# Side-chain changes in a minibinder against a META domain-containing protein

The surface covered by the binder combined an exposed strand, a neighbouring helix and nearby loops of the target, a META domain-containing protein from a Bacteroidota bacterium. The binder had 86 residues. All structures and binding effects described here were computed, and however plausible they seem, none was measured.

Target sequence: MKKYLTIIISAFILSSNAQPVLKDVTWVLLKIEDKAAKTCLTISHDHSVLLFEDSTYAGYGCDAFSGRYKINGNKINFIGGMSITNAGCSNPEDYTAEDYIMKNFIQLEYKIVDDNLILNKDDNVIFTFVKRAKKKKGNKHNKHNK

Starting binder sequence: SLAEIFKENGFSFRDPKLELDENGVYRLTIIVPADDPEKVMFLFAKVLRELNFDSAYLSEPMTDPDTGELVAELSFFWRKKTEDDN

The binder's third strand paired with the target's backbone from Gly81 to Asn86, while its second helix lay across target Met82, Ile84 and Met102. Each variant made one change to the binder and was compared with the current lead, initially the starting design.

## Glu60Arg

Binder Glu60, in a loop, formed a salt bridge with target Arg68 and rested against Gly80. Predicted binding worsened sharply with Glu60Arg, and the change was dropped. The variant could not be placed reliably on the target. Reversing the charge probably turned attraction to Arg68 into repulsion.

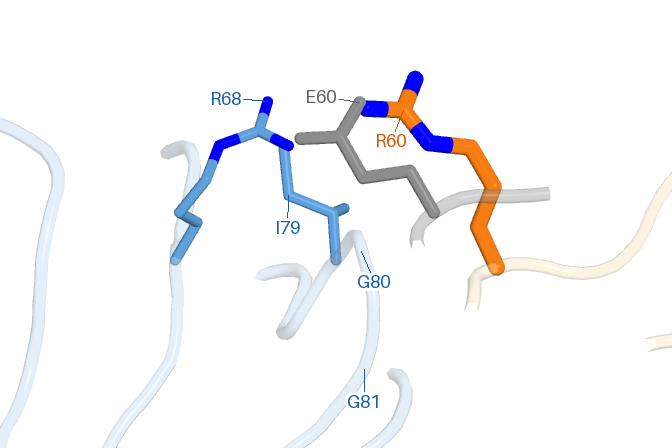
Glu60Arg near target Arg68, Ile79, Gly80 and Gly81, with the old side chain gray, the new one orange and target residues blue. Here and below, any dashes link polar atoms that lie close in one sampled model; only those that persist from model to model count as bonds in the text.

## Phe44Tyr

Phe44, on the binder's second helix, packed against target Met82, Ile84 and Met102. Phe44Tyr left a far weaker binder in the prediction and was discarded. No trustworthy arrangement of the complex emerged. Tyrosine adds only a hydroxyl, but that group may have lacked room or a hydrogen-bond partner among these nonpolar side chains.

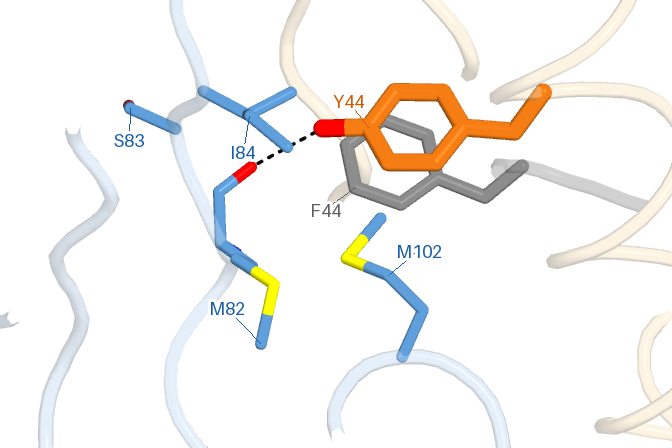
Phe44Tyr beside target Met82, Ser83, Ile84 and Met102.

## Tyr57Leu

Tyr57, on the binder's third strand, lay against target Gly81 and Met82. The binder bearing Tyr57Leu was predicted to perform like the current lead, which stayed in place. Leucine touched target Ser83 instead, and binder Leu58 lost its backbone hydrogen bond to Gly81. The aromatic ring appeared dispensable.

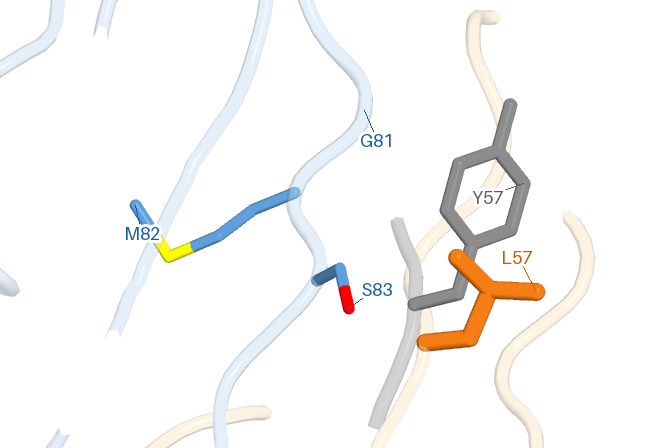
Tyr57Leu with target Gly81, Met82 and Ser83.

## Glu60Tyr

Glu60Tyr put a neutral ring in place of the binder's partner for target Arg68. The variant was computed to bind less strongly than the current lead and was set aside.

Tyr60 packed against target Ile79 and Gly80, and both it and binder Tyr57 hydrogen-bonded to the Gly80 backbone. However, the salt bridge disappeared, and binder Pro37, Phe44 and Ala45 lost contact with target Ile106, Met82 and Met102, respectively. The local gains apparently did not cover these losses.

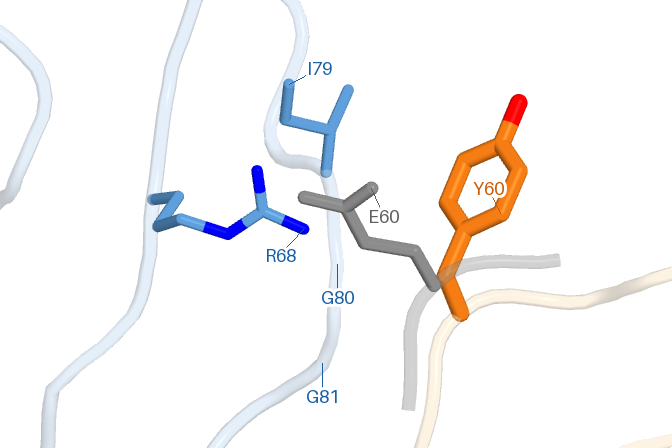
Glu60Tyr alongside target Arg68, Ile79, Gly80 and Gly81.

## Glu60Gln

Glu60Gln preserved the approximate shape of the side chain facing target Arg68 and Gly80 but removed its charge. Modelling suggested that this hindered recognition of the target, so glutamate stayed.

Gln60 still touched Gly80 but made no salt bridge, while binder Phe42 and Phe44 parted from target Lys103 and Met102, respectively. Together, the substitutions at position 60 suggested that its negative charge helped hold the starting design in place.

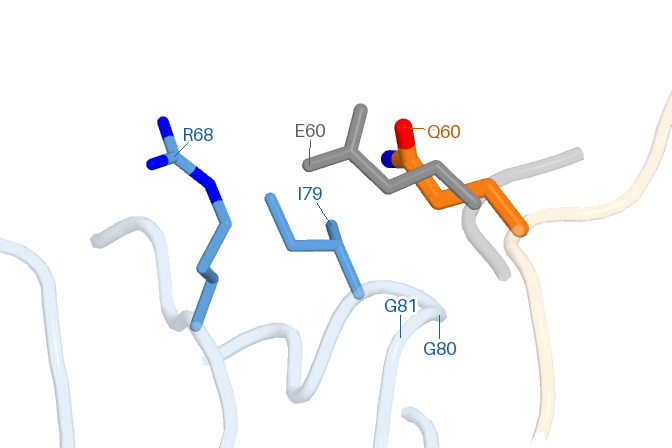
Glu60Gln next to target Arg68, Ile79, Gly80 and Gly81.

## Leu48Ser

Binder Leu48, on the second helix, packed against target Ile84 and Asn86 and hydrogen-bonded to Asn86 through its backbone. Leu48Ser was expected to weaken binding and was not kept.

Serine scarcely reached either residue. Binder Leu51 gained a backbone hydrogen bond to Asn86 and Tyr57 met target Ser83, but Asn52 and Leu58 lost their bonds to Asn86 and Gly81, respectively. A small polar side chain probably left Ile84 poorly covered.

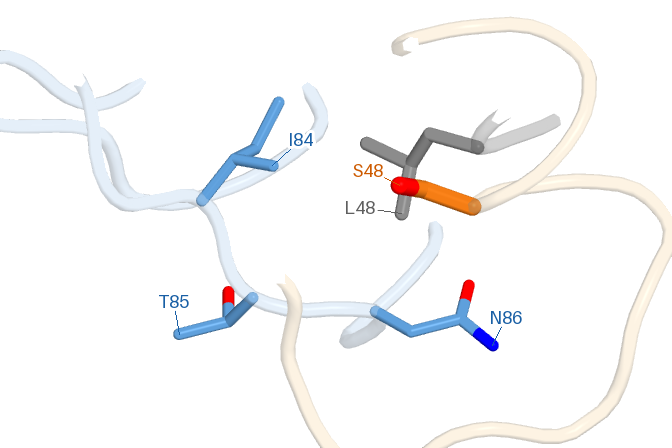
Leu48Ser facing target Ile84, Thr85 and Asn86.

## Glu38Gly

Glu38, early in the binder's second helix, touched target Ile106 and formed a salt bridge with Lys121, while also lying near the negatively charged Asp122. Predicted binding improved with Glu38Gly, and this variant became the current lead.

Glycine only grazed target Met102, Lys103 and Ile106. Binder Phe42 gained contact with target Asp99 and Tyr57 with Ser83, whereas Phe44 left Met102 and Leu58 lost its bond to Gly81. Relief of repulsion from Asp122, or of crowding, may have outweighed the lost salt bridge.

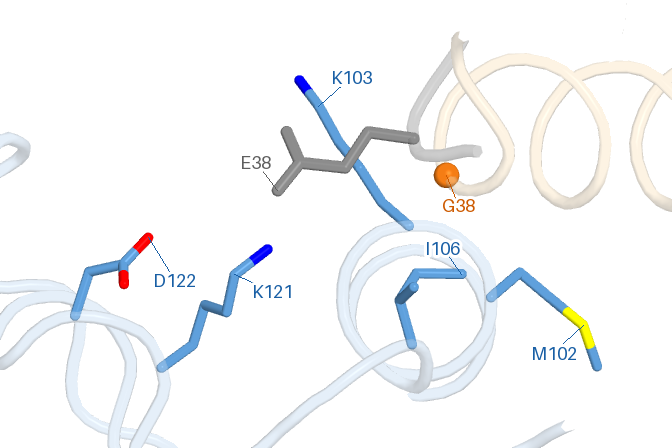
Glu38Gly with target Met102, Lys103, Ile106, Lys121 and Asp122.

## Ala45Leu

Ala45, in the middle of the same binder helix, presented a methyl group to target Met102. Ala45Leu made for a stronger predicted binder and was carried forward with Gly38.

Leucine also packed against Met102, and its larger nonpolar surface plausibly buried the methionine better. The contacts alone did not explain the gain, since binder Pro37, Phe42 and Phe44 lost their respective contacts with target Ile106, Asp99 and Met82.

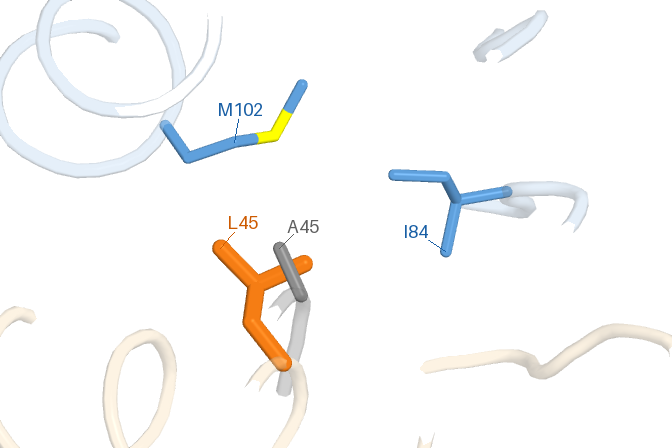
Ala45Leu near target Ile84 and Met102.

## Leu58Ala

Leu58, on the binder's third strand, shared a backbone hydrogen bond with target Met82. The binder bearing Leu58Ala roughly matched the current lead in the calculations and was not adopted. Alanine kept the bond, suggesting that the main chain did the work at this position.

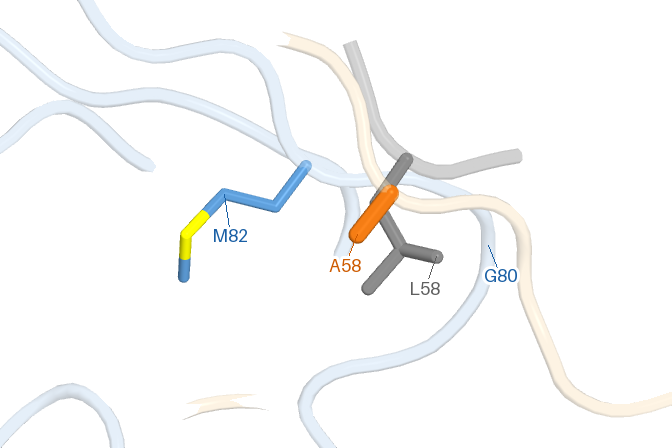
Leu58Ala beside target Gly80 and Met82.

## Arg49Met

Arg49, on the binder's second helix, lay against target Tyr95 and formed salt bridges with Glu98 and Asp99. The Arg49Met variant was predicted to bind far less strongly than the current lead and was rejected.

Its position on the target was too uncertain for contacts to be assigned. Methionine is long and flexible but uncharged, so the likely cause was the loss of a positive partner for the acidic patch.

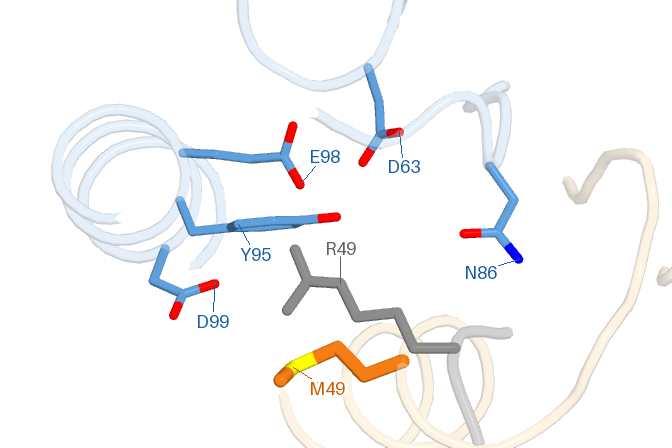
Arg49Met, laid onto the earlier design's pose, with target Asp63, Asn86, Tyr95, Glu98 and Asp99.

## Glu60Asp

In the current lead, binder Glu60 showed no salt bridge and only brushed target Ile79, Gly80 and Gly81. Modelling suggested that shortening it with Glu60Asp made little difference to recognition, and the change was not retained.

Aspartate packed against Gly80 and hydrogen-bonded to the backbone of Gly80 and Gly81. Such bonds may have merely replaced comparable ones to water.

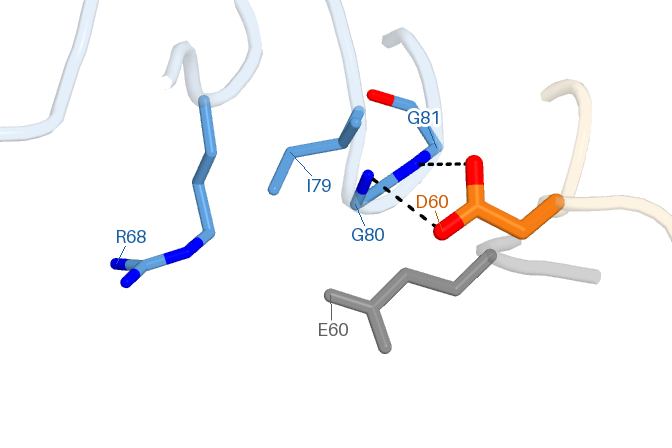
Glu60Asp near target Arg68, Ile79, Gly80 and Gly81.

## Glu60Gln with Gly38 and Leu45 present

Glu60Gln was tried again, now replacing a glutamate that lightly touched target Ile79, Gly80 and Gly81. It was expected to leave binding about as it was, and the current lead stood.

Glutamine again rested against Gly80. The same change had been unfavorable in the starting design, where it broke a salt bridge. Here there was none to break, which probably explained the difference.

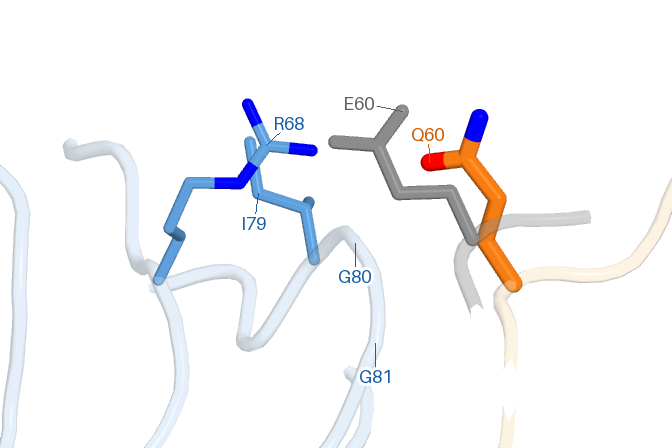
Glu60Gln in the later design, with target Arg68, Ile79, Gly80 and Gly81.

## Met41Gln

Met41, on the binder's second helix, packed against target Met82 and Met102. With Met41Gln, computed binding improved, and the change joined Gly38 and Leu45 in the current lead.

Glutamine kept that packing and added hydrogen bonds to the backbone of target Met102 and Phe105. Binder Pro37 regained Ile106, and Phe42 regained Asp99 and Lys103. Glutamine likely suited this site because its methylene groups could lie against the methionines while its amide reached the main chain at the end of the target helix.

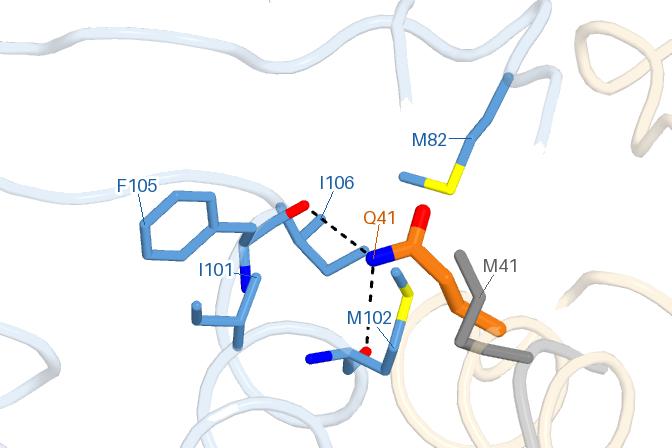
Met41Gln among target Met82, Ile101, Met102, Phe105 and Ile106.

## Ser55Phe

Ser55, on the binder's third strand, made only marginal contact with target Ile84 and Thr85. Ser55Phe left an about equally good binder in the prediction and was not taken up. The ring was similarly peripheral, and binder Phe44 lost contact with target Met82. Extra bulk seemingly found nothing to fill.

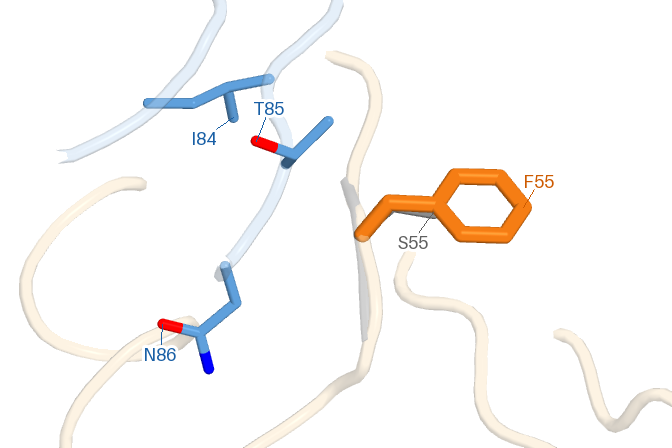
Ser55Phe alongside target Ile84, Thr85 and Asn86.

## Phe42Arg

Binder Phe42, on the second helix, lay against target Asp99 and Lys103. The binder bearing Phe42Arg was predicted to underperform the current lead, so phenylalanine remained.

Arginine touched Lys103 but left Asp99 and formed no salt bridge, although binder Gln41 gained contact with target Ile106. Exchanging a flat nonpolar ring for a positive charge beside a lysine probably accounted for the decline.

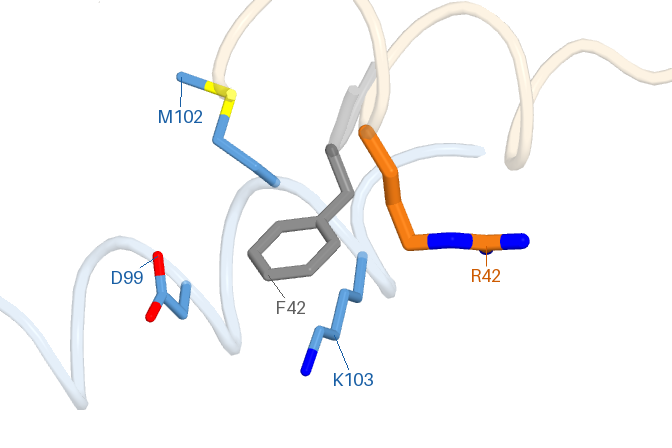
Phe42Arg with target Asp99, Met102 and Lys103.

## Phe53Ser

Phe53, in a binder loop, hydrogen-bonded to target Asn86 through its backbone. The Phe53Ser variant was computed to bind about as strongly as the current lead and did not replace it. Serine preserved that bond, although binder Leu48 lost its own to Asn86. The ring apparently contributed little to the interface.

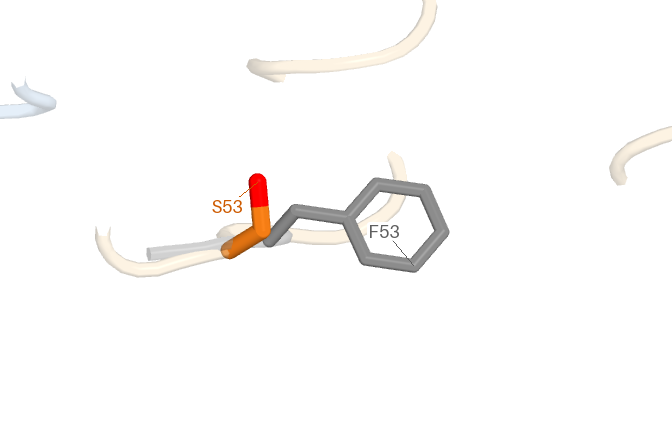
Phe53Ser, with no target residue close enough to be drawn.

## Phe44Tyr with Gly38, Gln41 and Leu45 present

Phe44Tyr was revisited in the current lead, where binder Phe44 packed against target Met82 and Ile84. Modelling suggested that it severely hindered recognition, and it was again discarded.

Tyrosine touched Ile84 and Met102 but not Met82, and binder Gln41 lost its hydrogen bond to target Phe105. The large predicted penalty in both backgrounds pointed to a snug nonpolar site that accommodated the hydroxyl poorly.

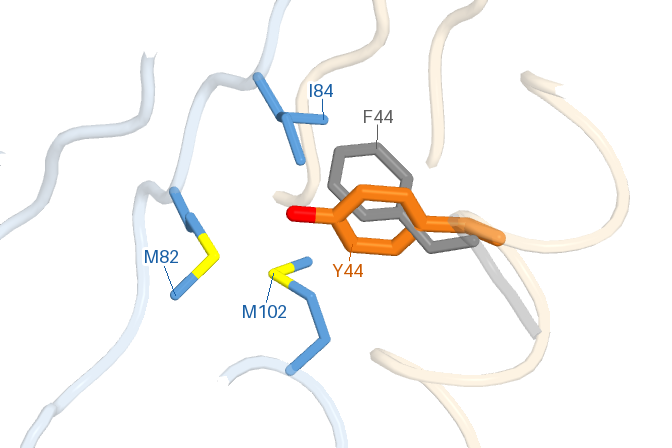
Phe44Tyr in the later design, beside target Met82, Ile84 and Met102.

## Asp54Gln

Asp54, on the binder's third strand, paired backbone to backbone with target Asn86. Asp54Gln was expected to leave binding essentially unchanged and was not carried forward. Glutamine made the same hydrogen bond, so the side-chain charge seemed unimportant.

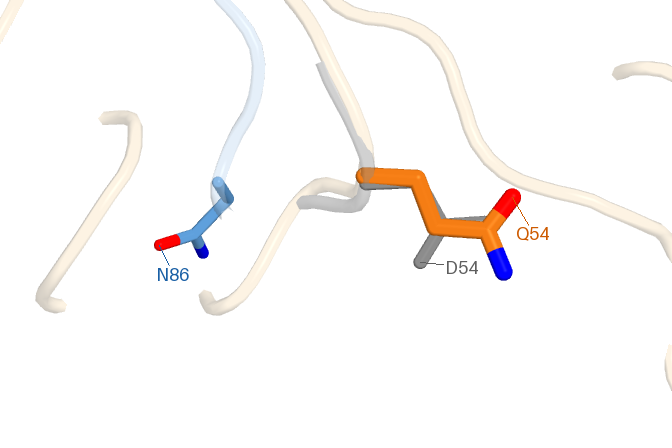
Asp54Gln next to target Asn86.

## The final design and what the target wants

The best design combined Glu38Gly, Met41Gln and Ala45Leu, all on the binder's second helix. It was predicted to bind far better than the starting design, with a confidently modelled interface in which Leu45 also touched target Glu98 and Glu60 again formed a salt bridge with Arg68.

Final binder sequence: SLAEIFKENGFSFRDPKLELDENGVYRLTIIVPADDPGKVQFLFLKVLRELNFDSAYLSEPMTDPDTGELVAELSFFWRKKTEDDN

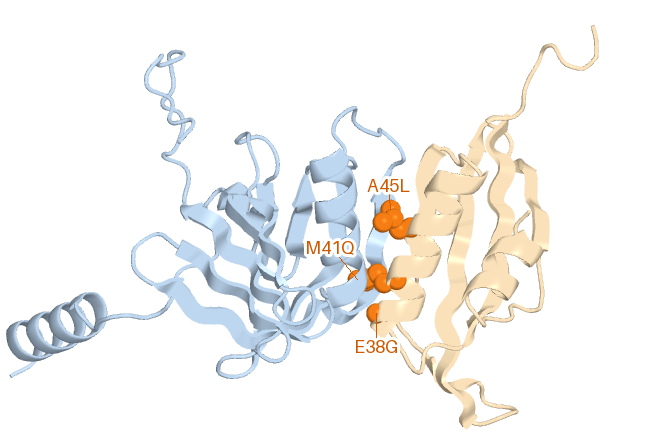
The final complex, with the target pale blue, the binder pale orange and the side chains that differ from the start as orange spheres.

The predictions favored nonpolar binder side chains over target Met82, Ile84 and Met102: phenylalanine at position 44 and leucine at 45 and 48. Around this core, they favored Arg49 against target Glu98 and Asp99, Gln41 reaching the backbone of Met102 and Phe105, Phe42 against Asp99 and Lys103, and glycine over glutamate at 38.

The binder's third strand and the loop before it engaged target Gly81 to Asn86 largely through backbone hydrogen bonds, and positions 53, 54, 55, 57 and 58 each tolerated the substitution tried. A negative charge at binder position 60 was the safest choice, though it appeared to matter only when paired with target Arg68.

The predictions argued most strongly against a hydroxyl on the ring at binder position 44, loss of the charge at 49 and arginine at 60. They also disfavored a small polar residue at 48 and arginine at 42, beside target Lys103.